User: The target is the S4 RNA-binding domain of small ribosomal subunit protein uS4A from Bdellovibrio bacteriovorus: TRLDNVVYTLGYANSRREARQLVKHNHFLLNGKRANIPSILVNKGDVIQVAESSREMAKIQSAIQAV

The starting design is a 90-residue minibinder: GFPFALRINGRKAPIRRVRLSDGIYAYGVNAIFRDKNGKPVPLRRILISDSDDDEIMKERILEITRKILSKYKNVTYKIVPDDEEDEENQ

A model of the two together, with the target as the first chain:
């Protein structure tokens, strides 16, 4: 299961393309570390955190509301 | 879905469960609370798990939440039933 697919499926992005871009641009942490490779495979026990700047909060909130 | 929500300072945020593949689930929390200065702080986490047991995952999510929120002195939180899925207990 790819990190970008998790981001999209949980509603943090409005499209798979947007999810890939958000991951590539370091908007997510995997187990506390920046993870910018969209194809990384997540495993049981992993914790994904949104790394947010003020500019990105509105974009991410809009994507969540669109779900 | 998952029958529980996270309540932080009286505000409820549903916990979403999504099956990613056979035996693998994602549990997502998307909540916002205010710090001691009144600034909004998002709490956005996804936990990947091999369990679909509601009570086990309730406890795991609470433990992770406790660790995240331990640095905020003005925050009260608990796991509560999701009102949209269980109306008979009110």
């Amino acid at each position: 299961t790819r990190l970008d697919n998790v981001v999209y499926t949980l509603g943090y992005a409005n499209s798979r393309r947007e999810a890939r871009q958000l991951v590539k641009h370091n908007h997510f942490l995997l187990n506390g570390k920046r993870a910018n490779i969209p194809s990384i495979l997540v495993n049981k026990g992993d914790v994904i955190q949104v790394a947010e700047s003020s500019r990105e909060m509105a974009k991410i909130q809009s994507a969540i509301q669109a779900v | 879905g998952f029958p529980f929500a996270l309540r932080i300072n009286g505000r409820k945020a549903p916990i979403r469960r999504v099956r990613l593949s056979d035996g693998i689930y994602a549990y997502g929390v998307n909540a916002i609370f205010r710090d001691k200065n009144g600034k909004p702080v998002p709490l956005r986490r996804i936990l990947i798990s091999d369990s679909d047991d509601d009570e086990i995952m309730k406890e795991r999510i609470l433990e992770i939440t406790r660790k995240i929120l331990s640095k905020y002195k003005n925050v009260t939180y608990k796991i509560v039933p999701d009102d949209e899925e269980d109306e008979e207990n009110q």

Where do they meet?

Advisor: The binder's fourth strand pairs with the target strand running from Gly45 to Val50. Its second strand lies against target Thr1 and the helix bearing Val6, Thr9 and Leu10. Every structure and effect on binding here comes from computation, not experiment. Each round is compared with the baseline, the best design so far.

User: True or false: leucine in place of Ile46, on the binder's fourth strand, would outperform the starting design.

Advisor: False, it is predicted to underperform. Ile46 nestles among target Val6, Leu10, Tyr12 and Ile48, pairing backbones with the last. The variant cannot be placed reliably, but since leucine is similarly large and greasy, isoleucine's strand-favoring branched shape may be what matters.

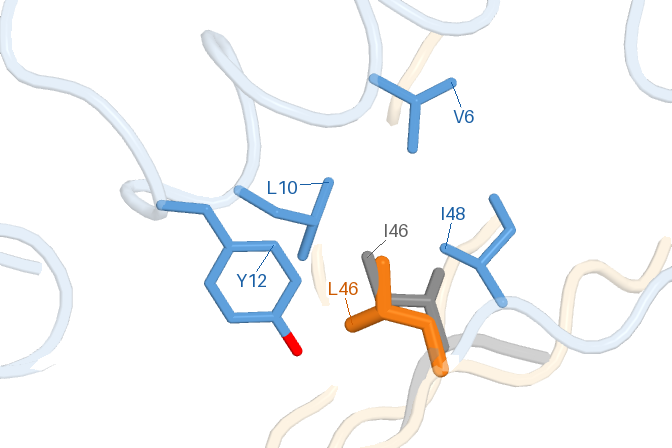
Leucine in place of Ile46 near target Val6, Leu10, Tyr12 and Ile48, with the old side chain gray, the new one orange and target residues blue. In every panel, a dashed line is a polar contact in that particular model; the description keeps to bonds found in a majority of the models.

User: Would lysine in place of binder Ile48, further along that strand, bind less well?

Advisor: Yes, far less well in the prediction. The isoleucine touches target Val42, Asn43, Lys44, Asp46 and Ile48, and makes backbone hydrogen bonds to Gly45 and Asp46. No dependable arrangement emerges for lysine; burying its charge there is probably costly.

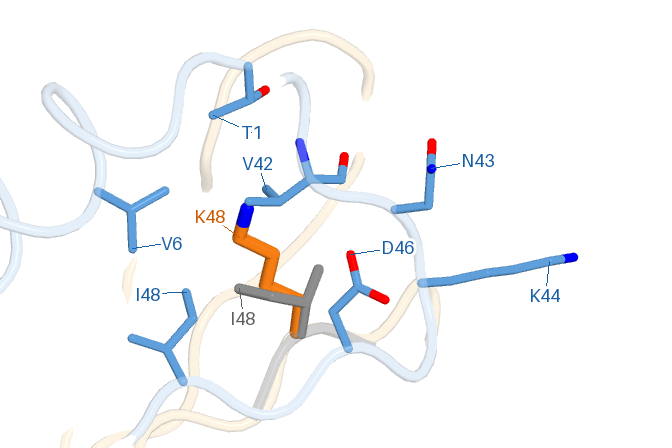
Lysine in place of binder Ile48, laid onto the earlier pose, near target Val42, Asp46 and Ile48.

User: Where does the binder land with alanine in place of Val18, on strand two, plus isoleucine in place of Arg45, on strand four?

Advisor: Below the baseline in predicted binding. Val18 rests on target Thr9 and Leu10, which alanine hardly reaches. Ile45 gives up arginine's contact with target Gln49 and only grazes Tyr12 and Ile48. New contacts elsewhere apparently fail to compensate, and neither mutation can be blamed alone.

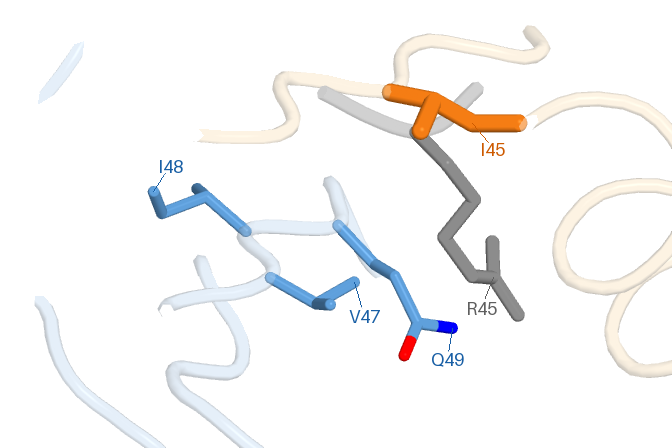
Isoleucine in place of Arg45, near target Val47, Ile48 and Gln49.

User: Does valine in place of Pro42, on strand four, improve affinity?

Advisor: No, predicted affinity is about steady, so proline stays. Valine trades contacts with target Glu52 and Met57 for Ile60. A hydrogen bond to target Tyr12 also passes from binder Val29 to Asn30, and the gains and losses may cancel.

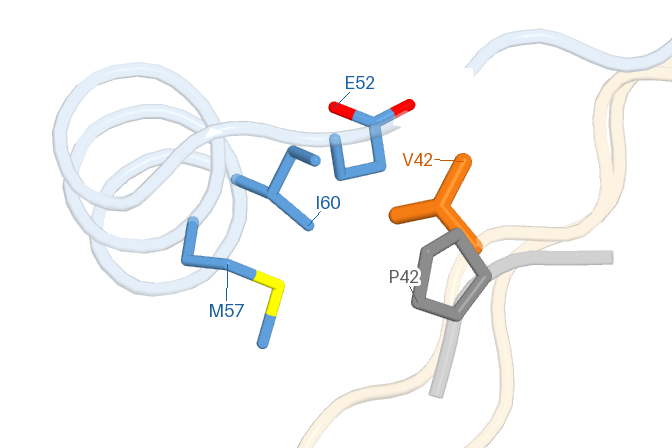
Valine in place of Pro42, near target Glu52, Met57 and Ile60.

User: Does phenylalanine in place of Asn30, on strand three, reduce the binder's hold?

Advisor: Yes, the modelled hold is reduced. Asparagine leans on target Ile64, whereas the ring finds no lasting partner. Binder Val29 and Arg44 also lose contacts with target Tyr12, suggesting that the bulk disturbs its neighbors.

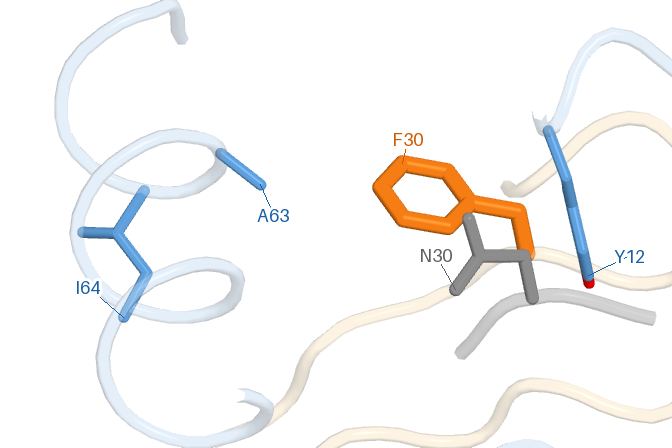
Phenylalanine in place of Asn30, near target Tyr12, Ala63 and Ile64.

User: True or false: serine in place of binder Ile48 would outperform the baseline.

Advisor: False, it is predicted to fall far short. Its placement is uncertain, but small, polar serine probably cannot fill the space isoleucine occupies beside target Val42 and Ile48.

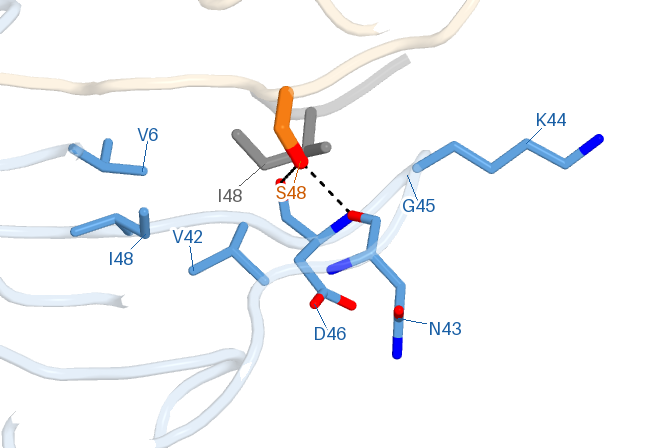
Serine in place of binder Ile48, near target Val6, Val42 and Ile48.

User: Would lysine in place of Ile64, in the binder's first helix, bind less well?

Advisor: Yes, weaker binding is expected. This isoleucine only brushes target Val47, and the variant has no trustworthy pose, so contacts explain little. The charge might unsettle the binder's own packing.

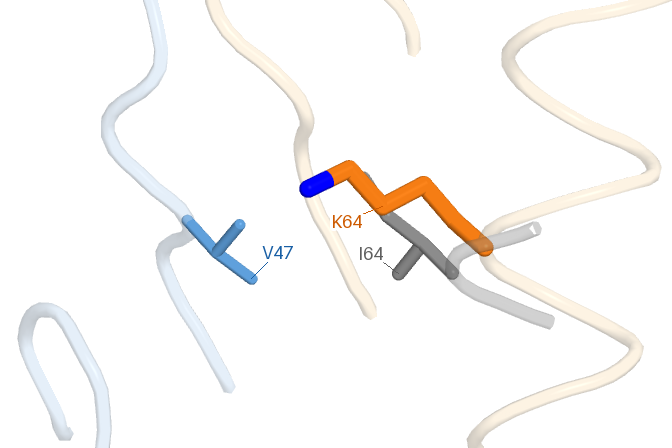
Lysine in place of binder Ile64, near target Val47.

User: Where does valine in place of binder Ile48 land?

Advisor: Below the baseline, though the predicted loss is smaller than with lysine or serine. Again the pose is unresolved. Valine keeps the nonpolar branching but is a carbon shorter, so the patch around target Val42 and Ile48 seems to reward both greasiness and reach.

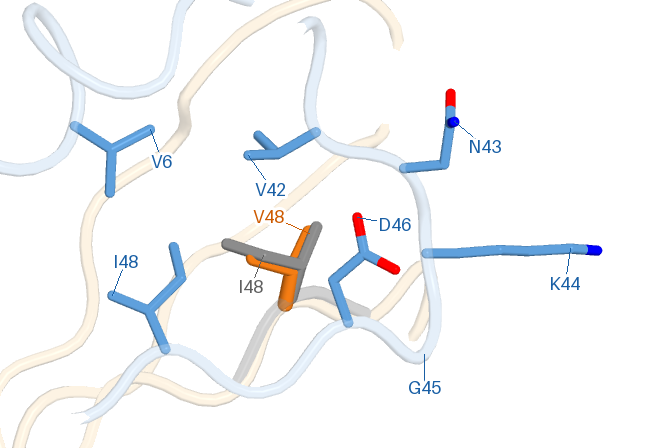
Valine in place of binder Ile48, near target Val6, Val42 and Ile48.

User: Does affinity improve with threonine in place of Arg44, on strand four, plus glutamate in place of Ile68, in the first helix?

Advisor: Yes, computed affinity improves, and both mutations enter the baseline. Arg44 touches target Tyr12, pairs backbones with Val50 and forms a salt bridge with Glu52; threonine keeps only the packing against Val50. Ile68 has no stable target contact, while glutamate just reaches target Gln49. These contacts do not readily explain the gain, and the round cannot separate the two mutations.

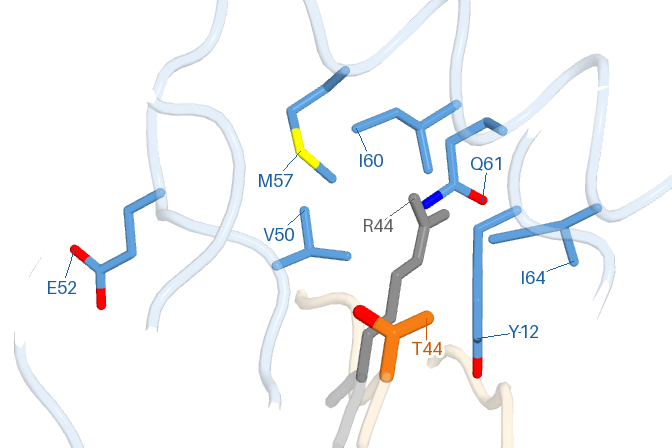
Threonine in place of Arg44, near target Tyr12, Val50, Glu52 and Ile60.

User: Does alanine in place of Glu84, in a binder loop, reduce the hold?

Advisor: No, the predicted hold is essentially unaffected. Neither residue engages the target consistently, and the baseline keeps glutamate.

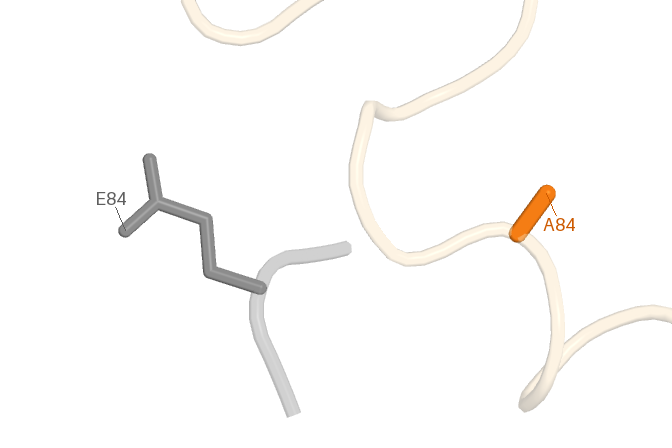
Alanine in place of Glu84, with the old binder laid onto the new pose and no target residue close enough to draw.

User: True or false: alanine in place of Ile32, on strand three, would outperform the baseline.

Advisor: True, by a large predicted margin, making this the new baseline. Isoleucine merely skims target Gln61, but alanine fits against Ala63, Ile64 and Val67. Binder Arg11 and Asn30 gain hydrogen bonds to the target backbone at Ala66 and Lys59, respectively. The smaller side chain probably lets this target helix settle closer, although binder Arg16 now sits near the similarly positive Lys59.

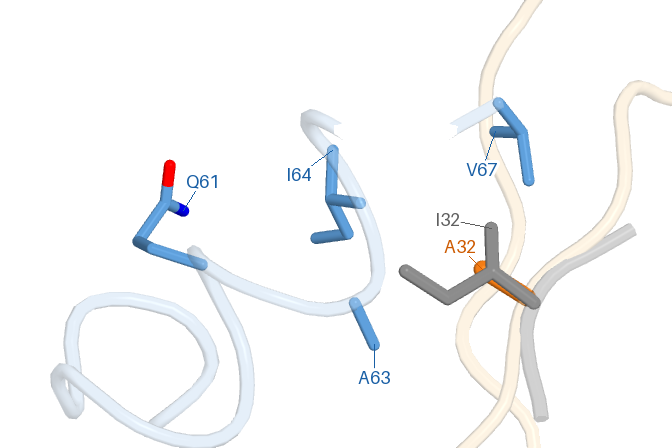
Alanine in place of Ile32, near target Gln61, Ala63, Ile64 and Val67.

User: Would leucine in place of Pro40, on strand four, bind less well?

Advisor: Yes, far less well as modelled. Proline lies against target Ile64, and its backbone accepts a hydrogen bond from target Arg55. Leucine keeps neither interaction, and the hydrogen bonds just gained by binder Arg11 and Asn30 disappear. Proline's compact, rigid ring may help seat the target helix.

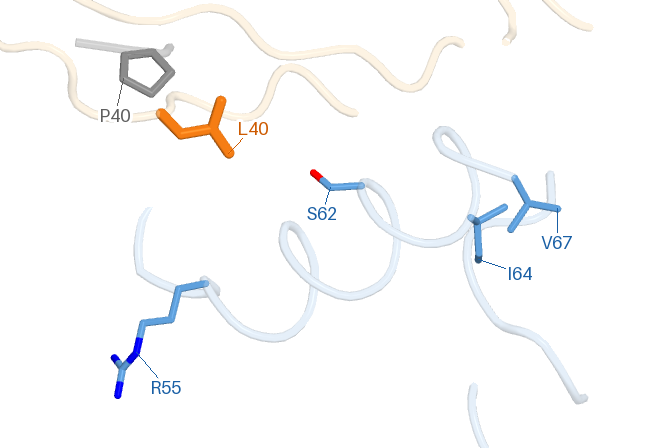
Leucine in place of Pro40, near target Arg55, Ser62, Ile64 and Val67.

User: Where does isoleucine in place of Arg16, on strand two, land?

Advisor: Above the baseline in predicted binding, so it is carried forward. Arginine holds a positive charge near target Lys59, while isoleucine makes no persistent target contact. The benefit plausibly comes from removing that repulsion.

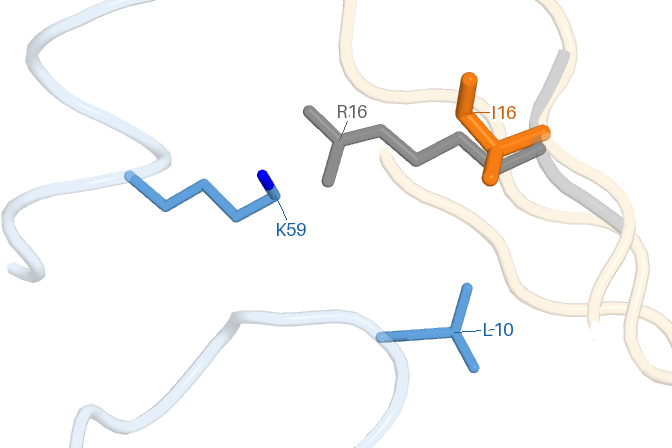
Isoleucine in place of Arg16, near target Leu10 and Lys59.

User: Does glutamate in place of Met57, in the binder's first helix, improve affinity?

Advisor: No, predicted affinity drops sharply. Neither side chain stays in touch with the target. Binder Pro42 loses target Ile64 while other contacts form, which hardly accounts for the size of the drop. A charge replacing nonpolar methionine may disrupt the binder's fold.

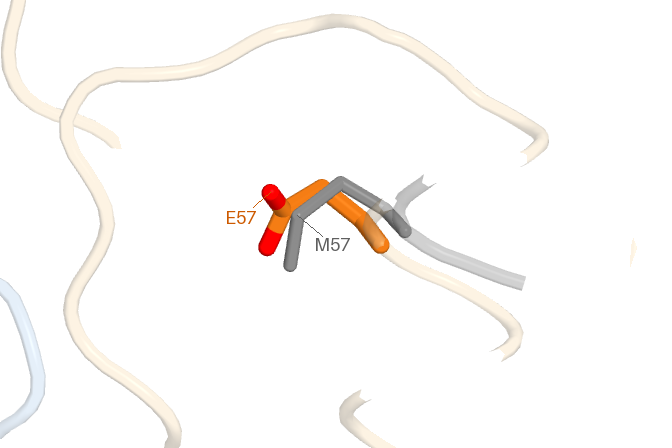
Glutamate in place of binder Met57, with no target residue close enough to draw.

User: Does putting isoleucine back in place of Ala32 reduce the hold?

Advisor: Yes, the computed hold is greatly reduced. The fit against target Ala63, Ile64 and Val67 vanishes, along with the hydrogen bonds from binder Arg11 and Asn30. This reversal supports the idea that the target helix needs room here.

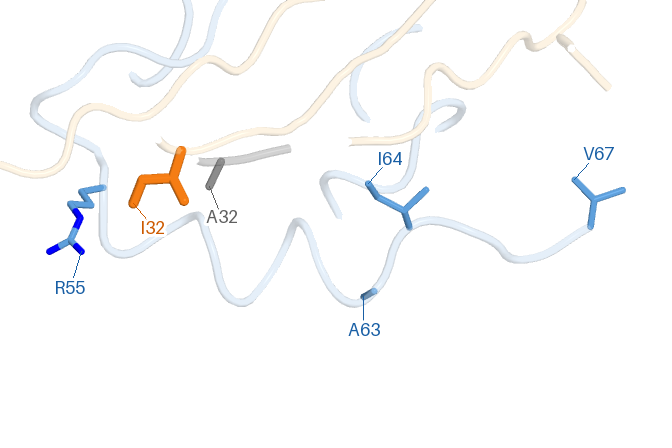
Isoleucine in place of Ala32, near target Arg55, Ala63, Ile64 and Val67.

User: True or false: leucine in place of Ser21, on strand two, would outperform the baseline.

Advisor: False, the prediction is roughly a tie, and serine stays. Both only graze target Thr1, so the added nonpolar surface seems to have little to cover.

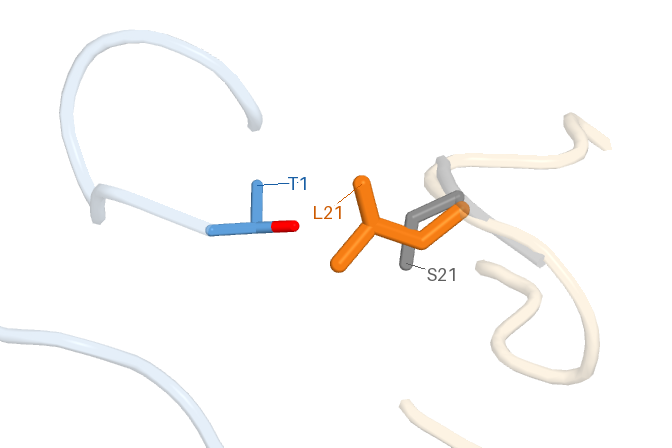
Leucine in place of Ser21, near target Thr1.

User: Would alanine in place of Ser21 bind less well?

Advisor: No, it is expected to bind about as well, leaving the baseline unchanged. Alanine makes the same glancing contact with target Thr1, suggesting that serine's hydroxyl contributes little.

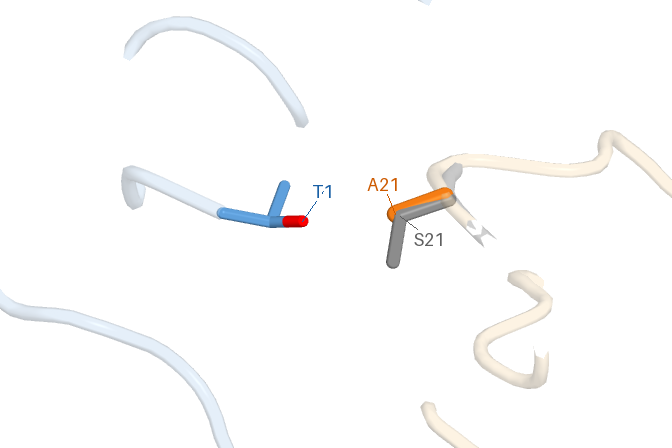
Alanine in place of Ser21, near target Thr1.

User: Where does isoleucine in place of Ala26, on strand three, land?

Advisor: Far below the baseline in predicted binding. Alanine scarcely meets target Leu10, whereas isoleucine presses on Val6, Thr9 and Leu10. However, binder Leu20 loses target Val6, and binder Ile48 loses target Ile48. The extra bulk may win its own contacts by wedging apart more valuable ones.

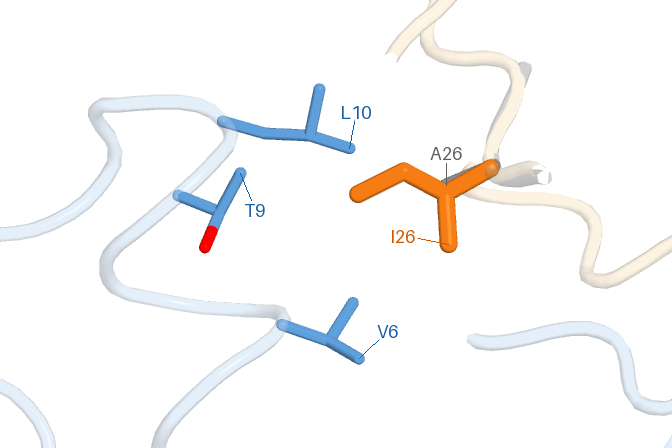
Isoleucine in place of Ala26, near target Val6, Thr9 and Leu10.

User: Which design is best overall?

Advisor: The one with isoleucine in place of Arg16, alanine in place of Ile32, threonine in place of Arg44 and glutamate in place of Ile68. It is predicted to bind far better than the start, with a confidently modelled interface. Its sequence is: GFPFALRINGRKAPIIRVRLSDGIYAYGVNAAFRDKNGKPVPLTRILISDSDDDEIMKERILEITRKELSKYKNVTYKIVPDDEEDEENQ

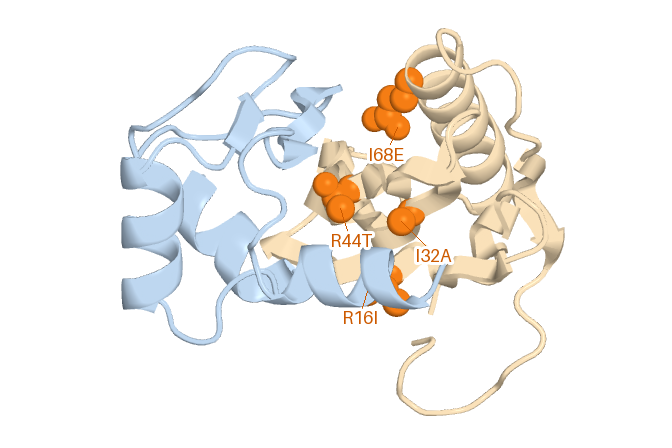
The whole final complex, with the target pale blue, the binder pale orange and side chains that differ from the start as orange spheres.

User: What does this target want from a binder?

Advisor: The predictions favor a paired strand with isoleucine at binder positions 46 and 48, where even leucine and valine, respectively, fall short. Around this anchor, nonpolar binder Val18 and Leu20 cover target Thr1, Val6, Thr9 and Leu10. Binder Asp50 forms a salt bridge with target Lys44, and binder Glu68 hydrogen-bonds to target Gln49.

They also favor a close fit to the target stretch from Lys59 to Val67. On the binder, that means small Ala32, rigid Pro40, hydrogen-bond donors at Arg11 and Asn30, and an uncharged residue at 16, with Pro42 and Thr44 resting on target Ile60.

The changes to avoid in the binder, by these predictions, are added bulk at 26, 30 or 32, leucine at 40, a polar or charged residue at 48, and charges like those tried at 57 and 64. Positions 21 and 84 appear tolerant.